User: The target is a DUF2922 domain-containing protein from Bacillaceae, and the binder is an antibody Fv.

Target sequence: MDQTLELRFRTDMGQTVTIRVPEPKPELTAEVIGEAMDVLMATPVFSGNAGLIQTKLDARIVSRAIETIELENE

Starting Fv: VH: EVQLVQSGAEVKKPGSSVKVSCKASGYTFTKSQMSWVRQAPGQGLEWMGEILLLFDMTYYAQKFQGRVTITADESTSTAYMELSSLRSEDTAVYYCARDFLLKRQGLDYWGQGTLVTVSS VL: NFMLTQPHSVSESPGKTVTISCTRSSGSIGDADVQWYQQRPGSAPTTVIYRDNKRPSGVPDRFSGSIDSSSNSASLTISGLKTEDEADYYCQSNDKSFASRVFGGGTKLTVL

Folding the sequences together gives this model.
């Protein structure tokens, strides 16, 4: 199962900025994720056309499951 | 108890590279940032960069951008710092130091230091 | 990055009080937390103050930290000086614009 952690922030212009962390570590807590997001908010890479990062919105696990359906020859 | 144990002293020639290891124990390795700080003989502390282990993201001081690479191996709880294109000015003691996300007490535990001597 | 400027050396007698300053060159000292580290000769640094004015467990209360916005500086104050306090002291703060840590130049404290 492929999992991606999405870290979402709001800018001063009302835009949503999402940082994607593939294959997140197991057993993440809201407290640890929140503190790590605070570290990221100090990084200038979040500035740009969307505005300046202002607040944390949320963090969410996005799961994708793939079930392969084997095709038979016609 | 928290411990950071670094690899041993190294003597290098100018133009070569060095890779220093820092093995962590006594805490959840991935819930920290690991900084690398160096100190030339008789000089002050100089921050080189760090890795935010939870997200595998690195930050480098501008002075070292392009010459330093910080990595980690979660399976061994070991951080690494590699410095390339060594010059005599890179002779220093290199420290690893952790910043634990759950405590927010700055660099609260330091390794013992690794002397790297660059001489022709 | 901004710079943190410390006096090169200070000295004082046992039992007296010393204050070590740490002045930030640009931006506000209040923009980020200030830590203070003690380094004895031949040893790795240890934390004596974190988040401006807090002491780690085991650090005596004669060590204190403060912030002065008007001079754009932080201070480490050591009262009741002991000979064991003789060490180098570094302030440190974060530069949020470059996601980096900045150390002051260090202050050698001599206890005479």
């Amino acid at each position: 199962m492929d999992q991606t952690l999405e870290l979402r922030f709001r800018t001063d212009m009302g835009q949503t900025v999402t940082i994607r962390v593939p294959e997140p570590k197991p057993e993440l807590t809201a407290e640890v994720i929140g503190e790590a997001m605070d570290v990221l908010m100090a990084t200038p890479v979040f500035s740009g056309n969307a505005g300046l990062i202002q607040t944390k919105l949320d963090a969410r696990i996005v799961s994708r499951a793939i079930e392969t359906i084997e095709l038979e020859n016609e | 108890e928290v411990q950071l144990v670094q690899s041993g002293a190294e003597v290098k020639k100018p133009g070569s590279s060095v890779k220093v290891s820092c093995k962590a124990s006594g805490y959840t390795f991935t819930k920290s940032q690991m900084s690398w700080v160096r100190q030339a003989p008789g000089q002050g502390l100089e921050w080189m960069g760090e890795i935010l282990l939870l997200f595998d993201m690195t930050y480098y001081a501008q002075k070292f951008q392009g010459r330093v690479t910080i990595t980690a191996d979660e399976s061994t709880s070991t951080a690494y710092m590699e410095l390339s294109s060594l010059r005599s000015e890179d002779t220093a003691v290199y420290y690893c130091a952790r910043d634990f996300l759950l405590k927010r007490q700055g660099l609260d535990y330091w390794g013992q230091g690794t002397l790297v001597t660059v001489s022709s | 990055n901004f710079m943190l400027t410390q006096p090169h050396s200070v000295s004082e007698s046992p039992g007296k009080t010393v204050t070590i300053s740490c002045t930030r060159s640009s931006g506000s000292i209040g923009d980020a937390d200030v830590q203070w580290y003690q380094q004895r000769p031949g040893s790795a640094p240890t934390t004596v103050i974190y988040r401006d004015n807090k002491r780690p467990s085991g650090v005596p209360d004669r060590f204190s930290g403060s912030i002065d916005s008007s001079s754009n500086s932080a201070s480490l104050t050591i009262s009741g000086l002991k000979t064991e306090d003789e060490a180098d002291y570094y302030c440190q703060s974060n530069d949020k614009s470059f996601a980096s840590r900045v150390f002051g130049g260090g202050t050698k404290l001599t206890v005479l």

What is the site like?

Model: It is largely hydrophobic, built around a helical stretch that includes Val32, Ala36, Val39 and Leu40, with strand residues Leu5, Leu7 and Val21 nearby. All structures and binding outcomes here are predictions, untested by experiment. Binder residues carry HC or LC for heavy or light chain, unprefixed residues are the target's, and numbering is sequential along each chain.

User: With the start as the reference, what does HC Leu52→Trp do?

Model: It is expected to hurt. HC Leu52, in CDR-H2, rests against Leu40, whereas the tryptophan design cannot be placed reliably. The indole may be too bulky for that space.

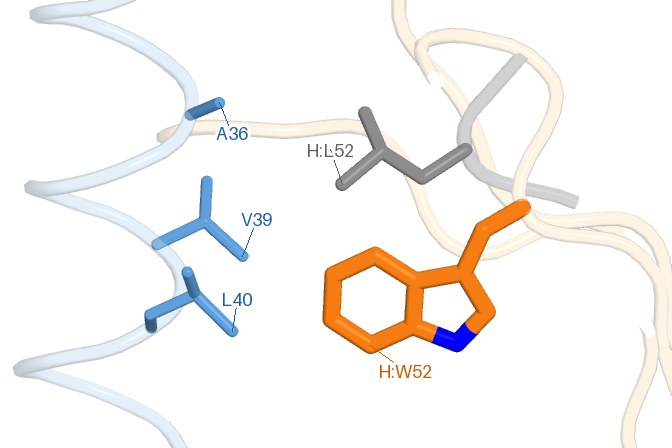
HC Leu52→Trp beside Ala36, Val39 and Leu40, with the old side chain gray, the new one orange and target residues blue. These views use one predicted model apiece and draw its polar contacts as dashes; a bond that most other predictions lack is treated as absent in the text.

User: What about HC Phe55→Trp?

Model: This design is predicted to bind more weakly. HC Phe55, also in CDR-H2, sits between strands and helix, touching Leu5, Leu7, Val21, Ala36 and Leu40. Tryptophan yields no dependable binding mode, suggesting that this hydrophobic pocket has little room for a larger ring.

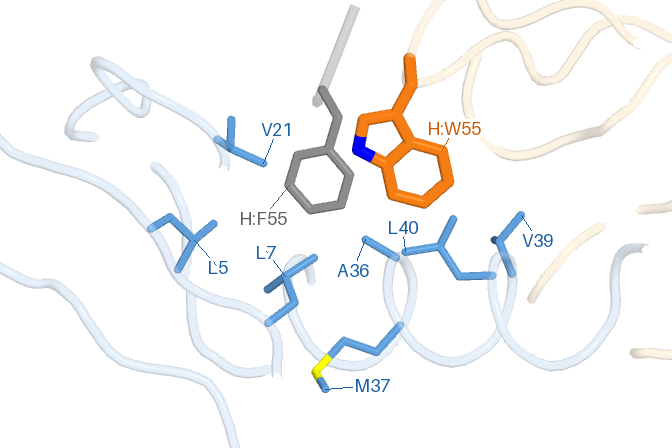
HC Phe55→Trp among target Leu5, Leu7, Val21, Ala36 and Leu40.

User: And LC Ser97→Phe?

Model: It is expected to help, and this design becomes the reference. The CDR-L3 serine has no consistent contact, while phenylalanine grazes Ala42 and Pro44. It may cover a little more nonpolar surface, though such light contact hardly explains the gain.

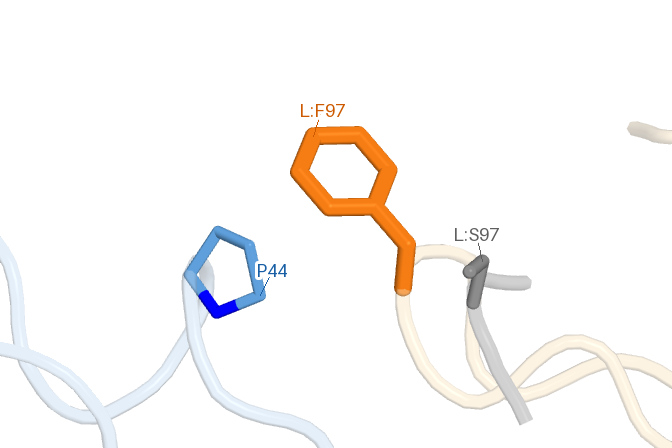
LC Ser97→Phe near target Pro44.

User: How does HC Asp99→Leu + LC Lys96→Arg fare?

Model: It is predicted to bind much more tightly, so both mutations join the reference. In CDR-H3, an aspartate without a steady partner becomes a leucine lying against Val39. In CDR-L3, the lysine's contact with Ala42 gives way to arginine hydrogen bonds to the backbone of Met41 and Ile53.

Elsewhere, HC Leu53 gains a backbone hydrogen bond to Lys25, HC Tyr59 reaches Leu40 and HC Leu101 reaches Val39, while HC Gln33 loses its packing against Val39 and HC Glu74 against Lys25. Leucine plausibly suits the nonpolar helix face, and arginine can span several carbonyls, but neither mutation can be credited alone.

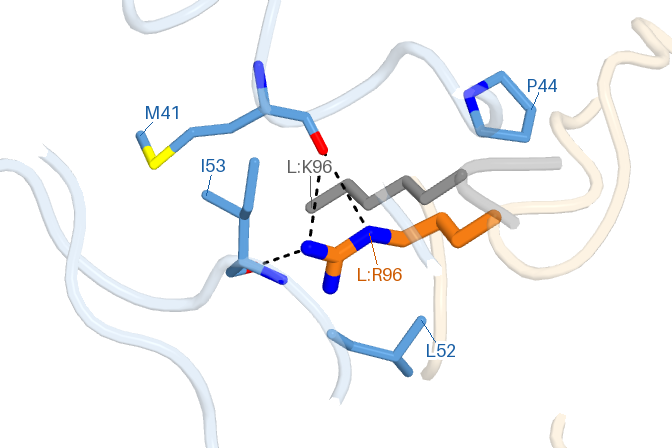
LC Lys96→Arg near target Met41, Pro44, Leu52 and Ile53, with the old binder laid onto the new pose.

User: What happens with HC Leu101→Arg + LC Phe97→Thr?

Model: The pair is predicted to diminish binding sharply. In the reference, HC Leu101 of CDR-H3 lies along Val32, Glu35, Ala36 and Val39, and LC Phe97 now meets target Leu52. The new design has no trustworthy placement. Losing two hydrophobic contacts at once is a plausible cause.

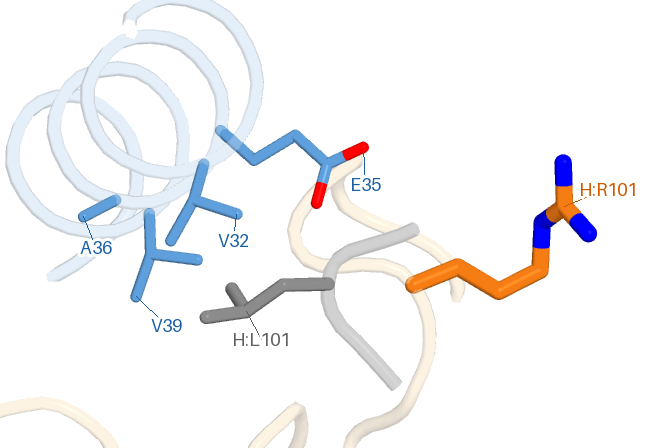
HC Leu101→Arg beside target Val32, Glu35, Ala36 and Val39.

User: And HC Leu101→Lys alone?

Model: It is expected to be a far weaker binder. The leucine's fit along the helix is replaced by an uncertain pose. Although Glu35 is close, the surrounding valines and alanine probably make this a costly place to bury a charge.

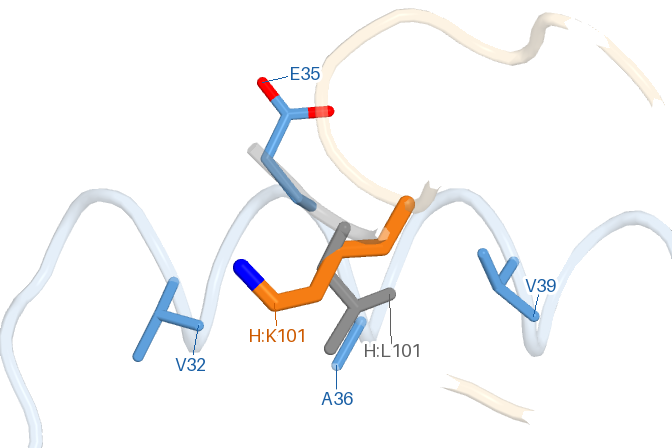
HC Leu101→Lys laid onto the reference pose, beside target Val32, Glu35, Ala36 and Val39.

User: What does HC Phe55→Met do?

Model: It is expected to hurt greatly. With the ring gone from the pocket between strands and helix, no reliable pose emerges. Methionine is hydrophobic too, so the pocket seems to favor phenylalanine's flat, rigid shape.

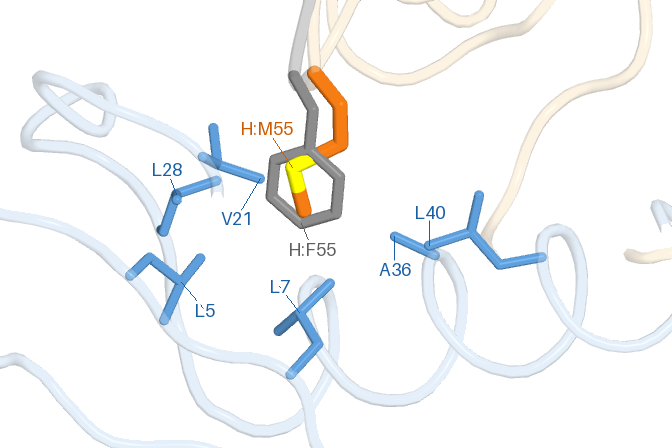
HC Phe55→Met among target Leu5, Leu7, Val21, Leu28, Ala36 and Leu40.

User: How about HC Phe55→Leu + LC Arg101→Val?

Model: This design is predicted to bind much more weakly. HC Leu55 keeps Ala36 and picks up Leu28 but misses Leu5, Leu7, Val21 and Leu40. In CDR-L3, valine drops the arginine's hydrogen bond to Thr43 and finds no lasting partner.

The pose shifts: HC Lys31 trades Val32 for a salt bridge to Glu35, and HC Leu54 trades Leu28 for a backbone hydrogen bond to Lys25. These apparently fail to compensate, and either mutation could contribute to the loss.

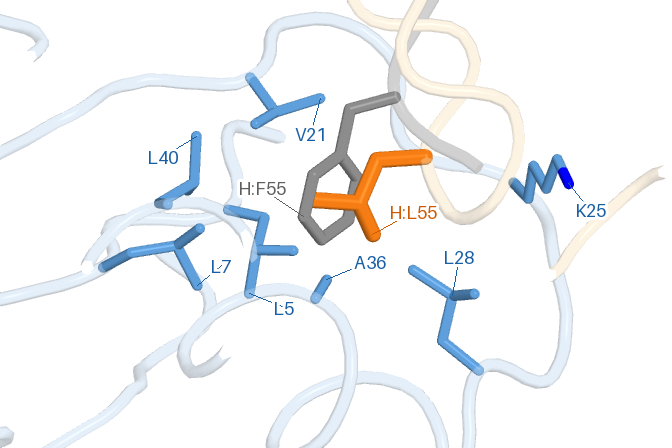
HC Phe55→Leu among target Leu5, Leu7, Val21, Leu28, Ala36 and Leu40.

User: And LC Ala99→Trp?

Model: It is predicted to diminish binding. The CDR-L3 alanine only brushes Pro44, while tryptophan presses against Leu40, Thr43 and Pro44. However, HC Tyr59 loses Leu40 and HC Leu99 loses Val39, so the large ring may gain its contacts at the heavy chain's expense.

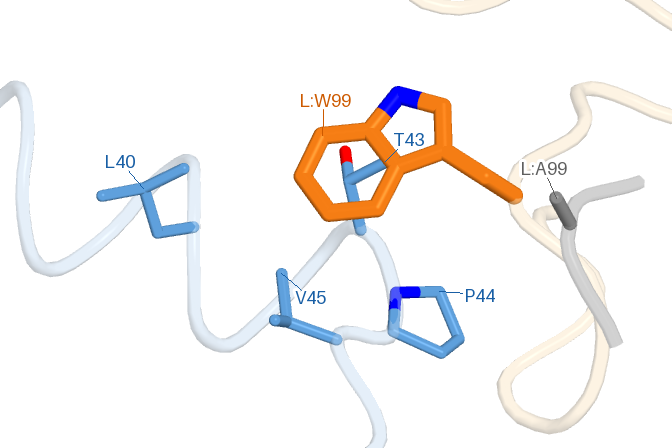
LC Ala99→Trp beside target Leu40, Thr43, Pro44 and Val45.

User: What about HC Phe55→Leu + HC Leu101→Val?

Model: This is expected to be a weaker binder. HC Leu55 again reaches only Leu28 and Ala36, with a similar shift in pose. HC Val101 keeps Val39 and adds Ala42 but leaves Val32, Glu35 and Ala36. Both smaller side chains may underfill their sites, though the contacts do not explain why the loss is milder than with HC Phe55→Met.

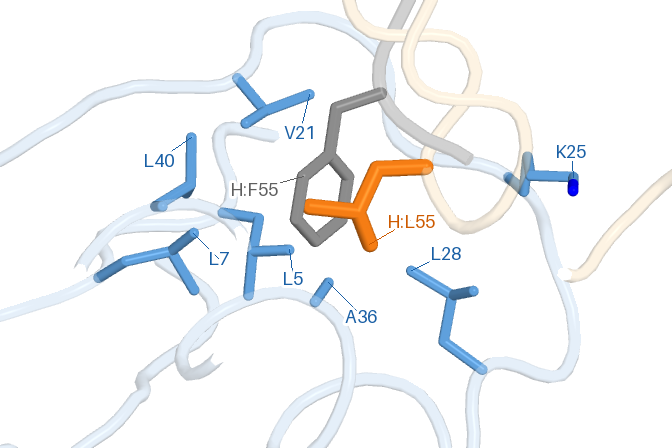
HC Phe55→Leu with target Leu5, Leu7, Val21, Lys25, Leu28, Ala36 and Leu40.

User: How does HC Leu54→Tyr + LC Arg96→Met compare?

Model: It is expected to hurt substantially. In CDR-H2, tyrosine retains the leucine's contact with Val32 but loses Leu28. Methionine settles against Ala42 and Pro44 and cannot donate the arginine's hydrogen bonds to Met41 and Ile53. HC Leu53 also loses its bond to Lys25, and HC Phe55 loses Leu5. The missing hydrogen bonds may matter, but the mutations' effects cannot be separated.

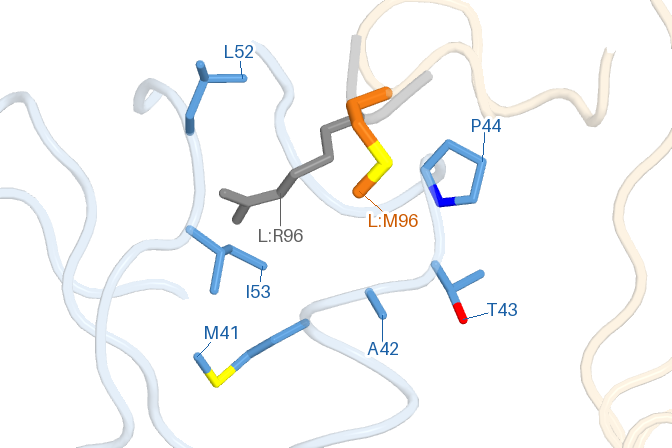
LC Arg96→Met near target Met41, Ala42, Pro44 and Ile53.

User: And HC Leu101→Tyr + LC Arg96→Lys?

Model: The design is predicted to bind far more weakly. It replaces both the leucine along the helix and the arginine bonded to the target's backbone, and its position on the target is unresolved. Tyrosine may crowd the helix, and lysine may bridge the carbonyls less well.

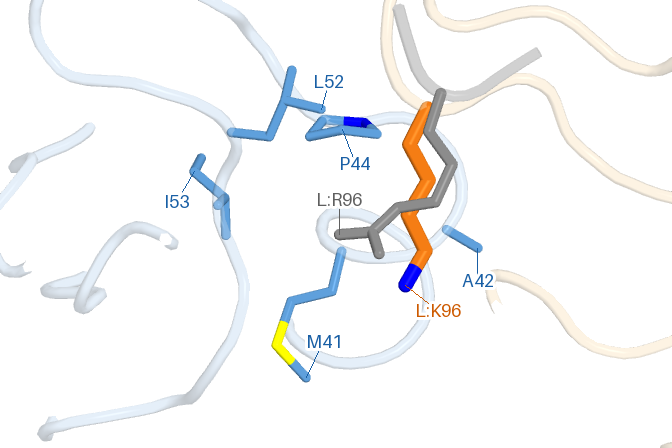
LC Arg96→Lys near target Met41, Ala42, Pro44, Leu52 and Ile53.

User: What does HC Phe100→Tyr + LC Phe98→Gln do?

Model: Predicted binding is about the same, so the reference stays. Neither ring at HC 100 in CDR-H3 steadily engages the target, and both residues at LC 98 in CDR-L3 merely skim Pro44, which probably explains the tolerance. LC Arg96 loses its bond to Met41 without evident cost.

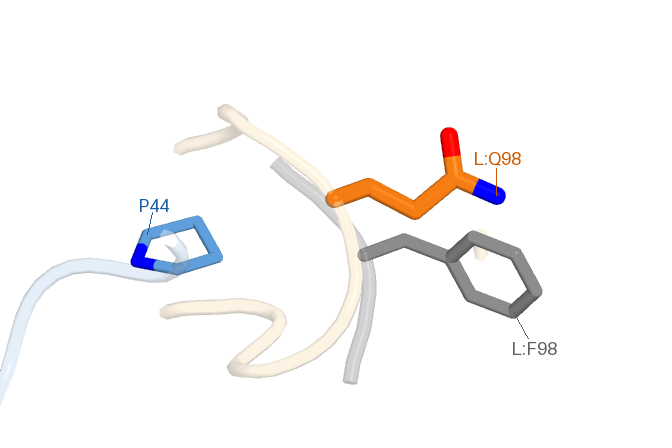
LC Phe98→Gln near target Pro44.

User: How about LC Phe97→Arg + LC Arg101→His?

Model: The pair is predicted to diminish binding greatly. LC Arg97 scarcely reaches target Leu52, where phenylalanine rests, and LC His101 lacks the hydrogen bond to Thr43. HC Met57 and HC Tyr59 also lose Leu40, and HC Leu99 loses Val39. Together, these CDR-L3 mutations seem to loosen the heavy chain's packing too.

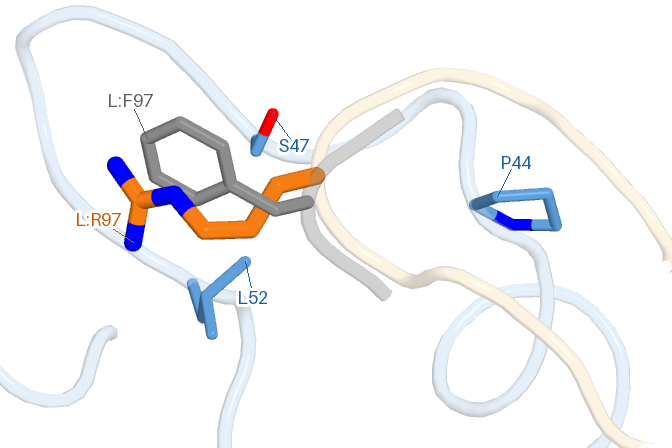
LC Phe97→Arg near target Pro44, Ser47 and Leu52.

User: And LC Phe97→Tyr?

Model: It is expected to leave binding essentially unchanged, and it is not carried forward. Tyrosine lies against target Leu52 as phenylalanine does, although HC Tyr59 loses Leu40. The shared ring appears sufficient, with the hydroxyl adding little.

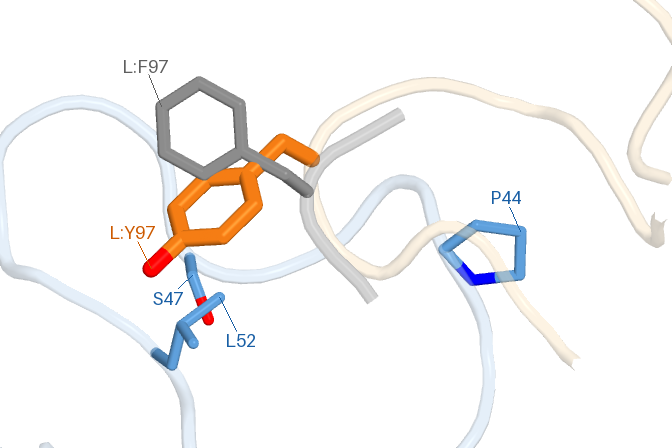
LC Phe97→Tyr near target Pro44, Ser47 and Leu52.

User: Which design ranks best overall?

Model: The one carrying HC Asp99→Leu + LC Lys96→Arg + LC Ser97→Phe. It is predicted to bind much more tightly than the start, with moderate confidence in the modelled interface.

Its sequence: VH: EVQLVQSGAEVKKPGSSVKVSCKASGYTFTKSQMSWVRQAPGQGLEWMGEILLLFDMTYYAQKFQGRVTITADESTSTAYMELSSLRSEDTAVYYCARLFLLKRQGLDYWGQGTLVTVSS VL: NFMLTQPHSVSESPGKTVTISCTRSSGSIGDADVQWYQQRPGSAPTTVIYRDNKRPSGVPDRFSGSIDSSSNSASLTISGLKTEDEADYYCQSNDRFFASRVFGGGTKLTVL

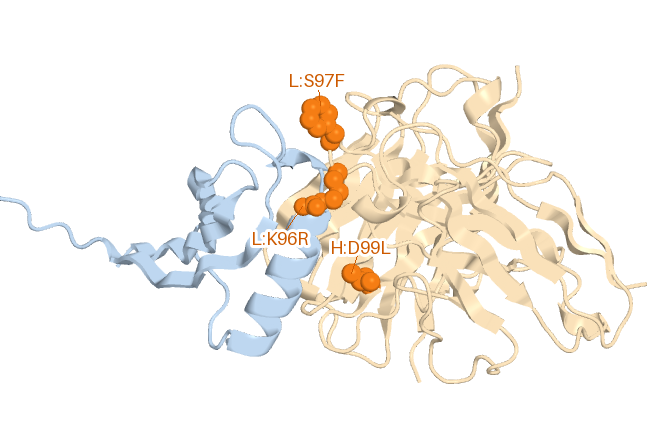
The whole complex, with the target pale blue, the binder pale orange and side chains that differ from the start as orange spheres.

User: What does this target want from a binder?

Model: The predictions favor a closely fitted hydrophobic center: phenylalanine at HC 55 between strands and helix, and leucines at HC 52, 54, 99 and 101 along the helix face. Beside it, they favor phenylalanine or tyrosine at LC 97 against target Leu52, and arginines at LC 96 and LC 101 for hydrogen bonds. The preferences for those arginines, HC Leu54 and HC Leu99 rest on combined mutations. Modelled salt bridges, not probed by mutation, link HC Glu74 to Lys25 and HC Arg104 to Glu35 and Asp38.

HC 100 and LC 98 look more tolerant. The predictions argue against replacing HC Phe55 even with other hydrophobic residues, putting positive charge at HC 101, or adding tryptophan's bulk at HC 52 or LC 99.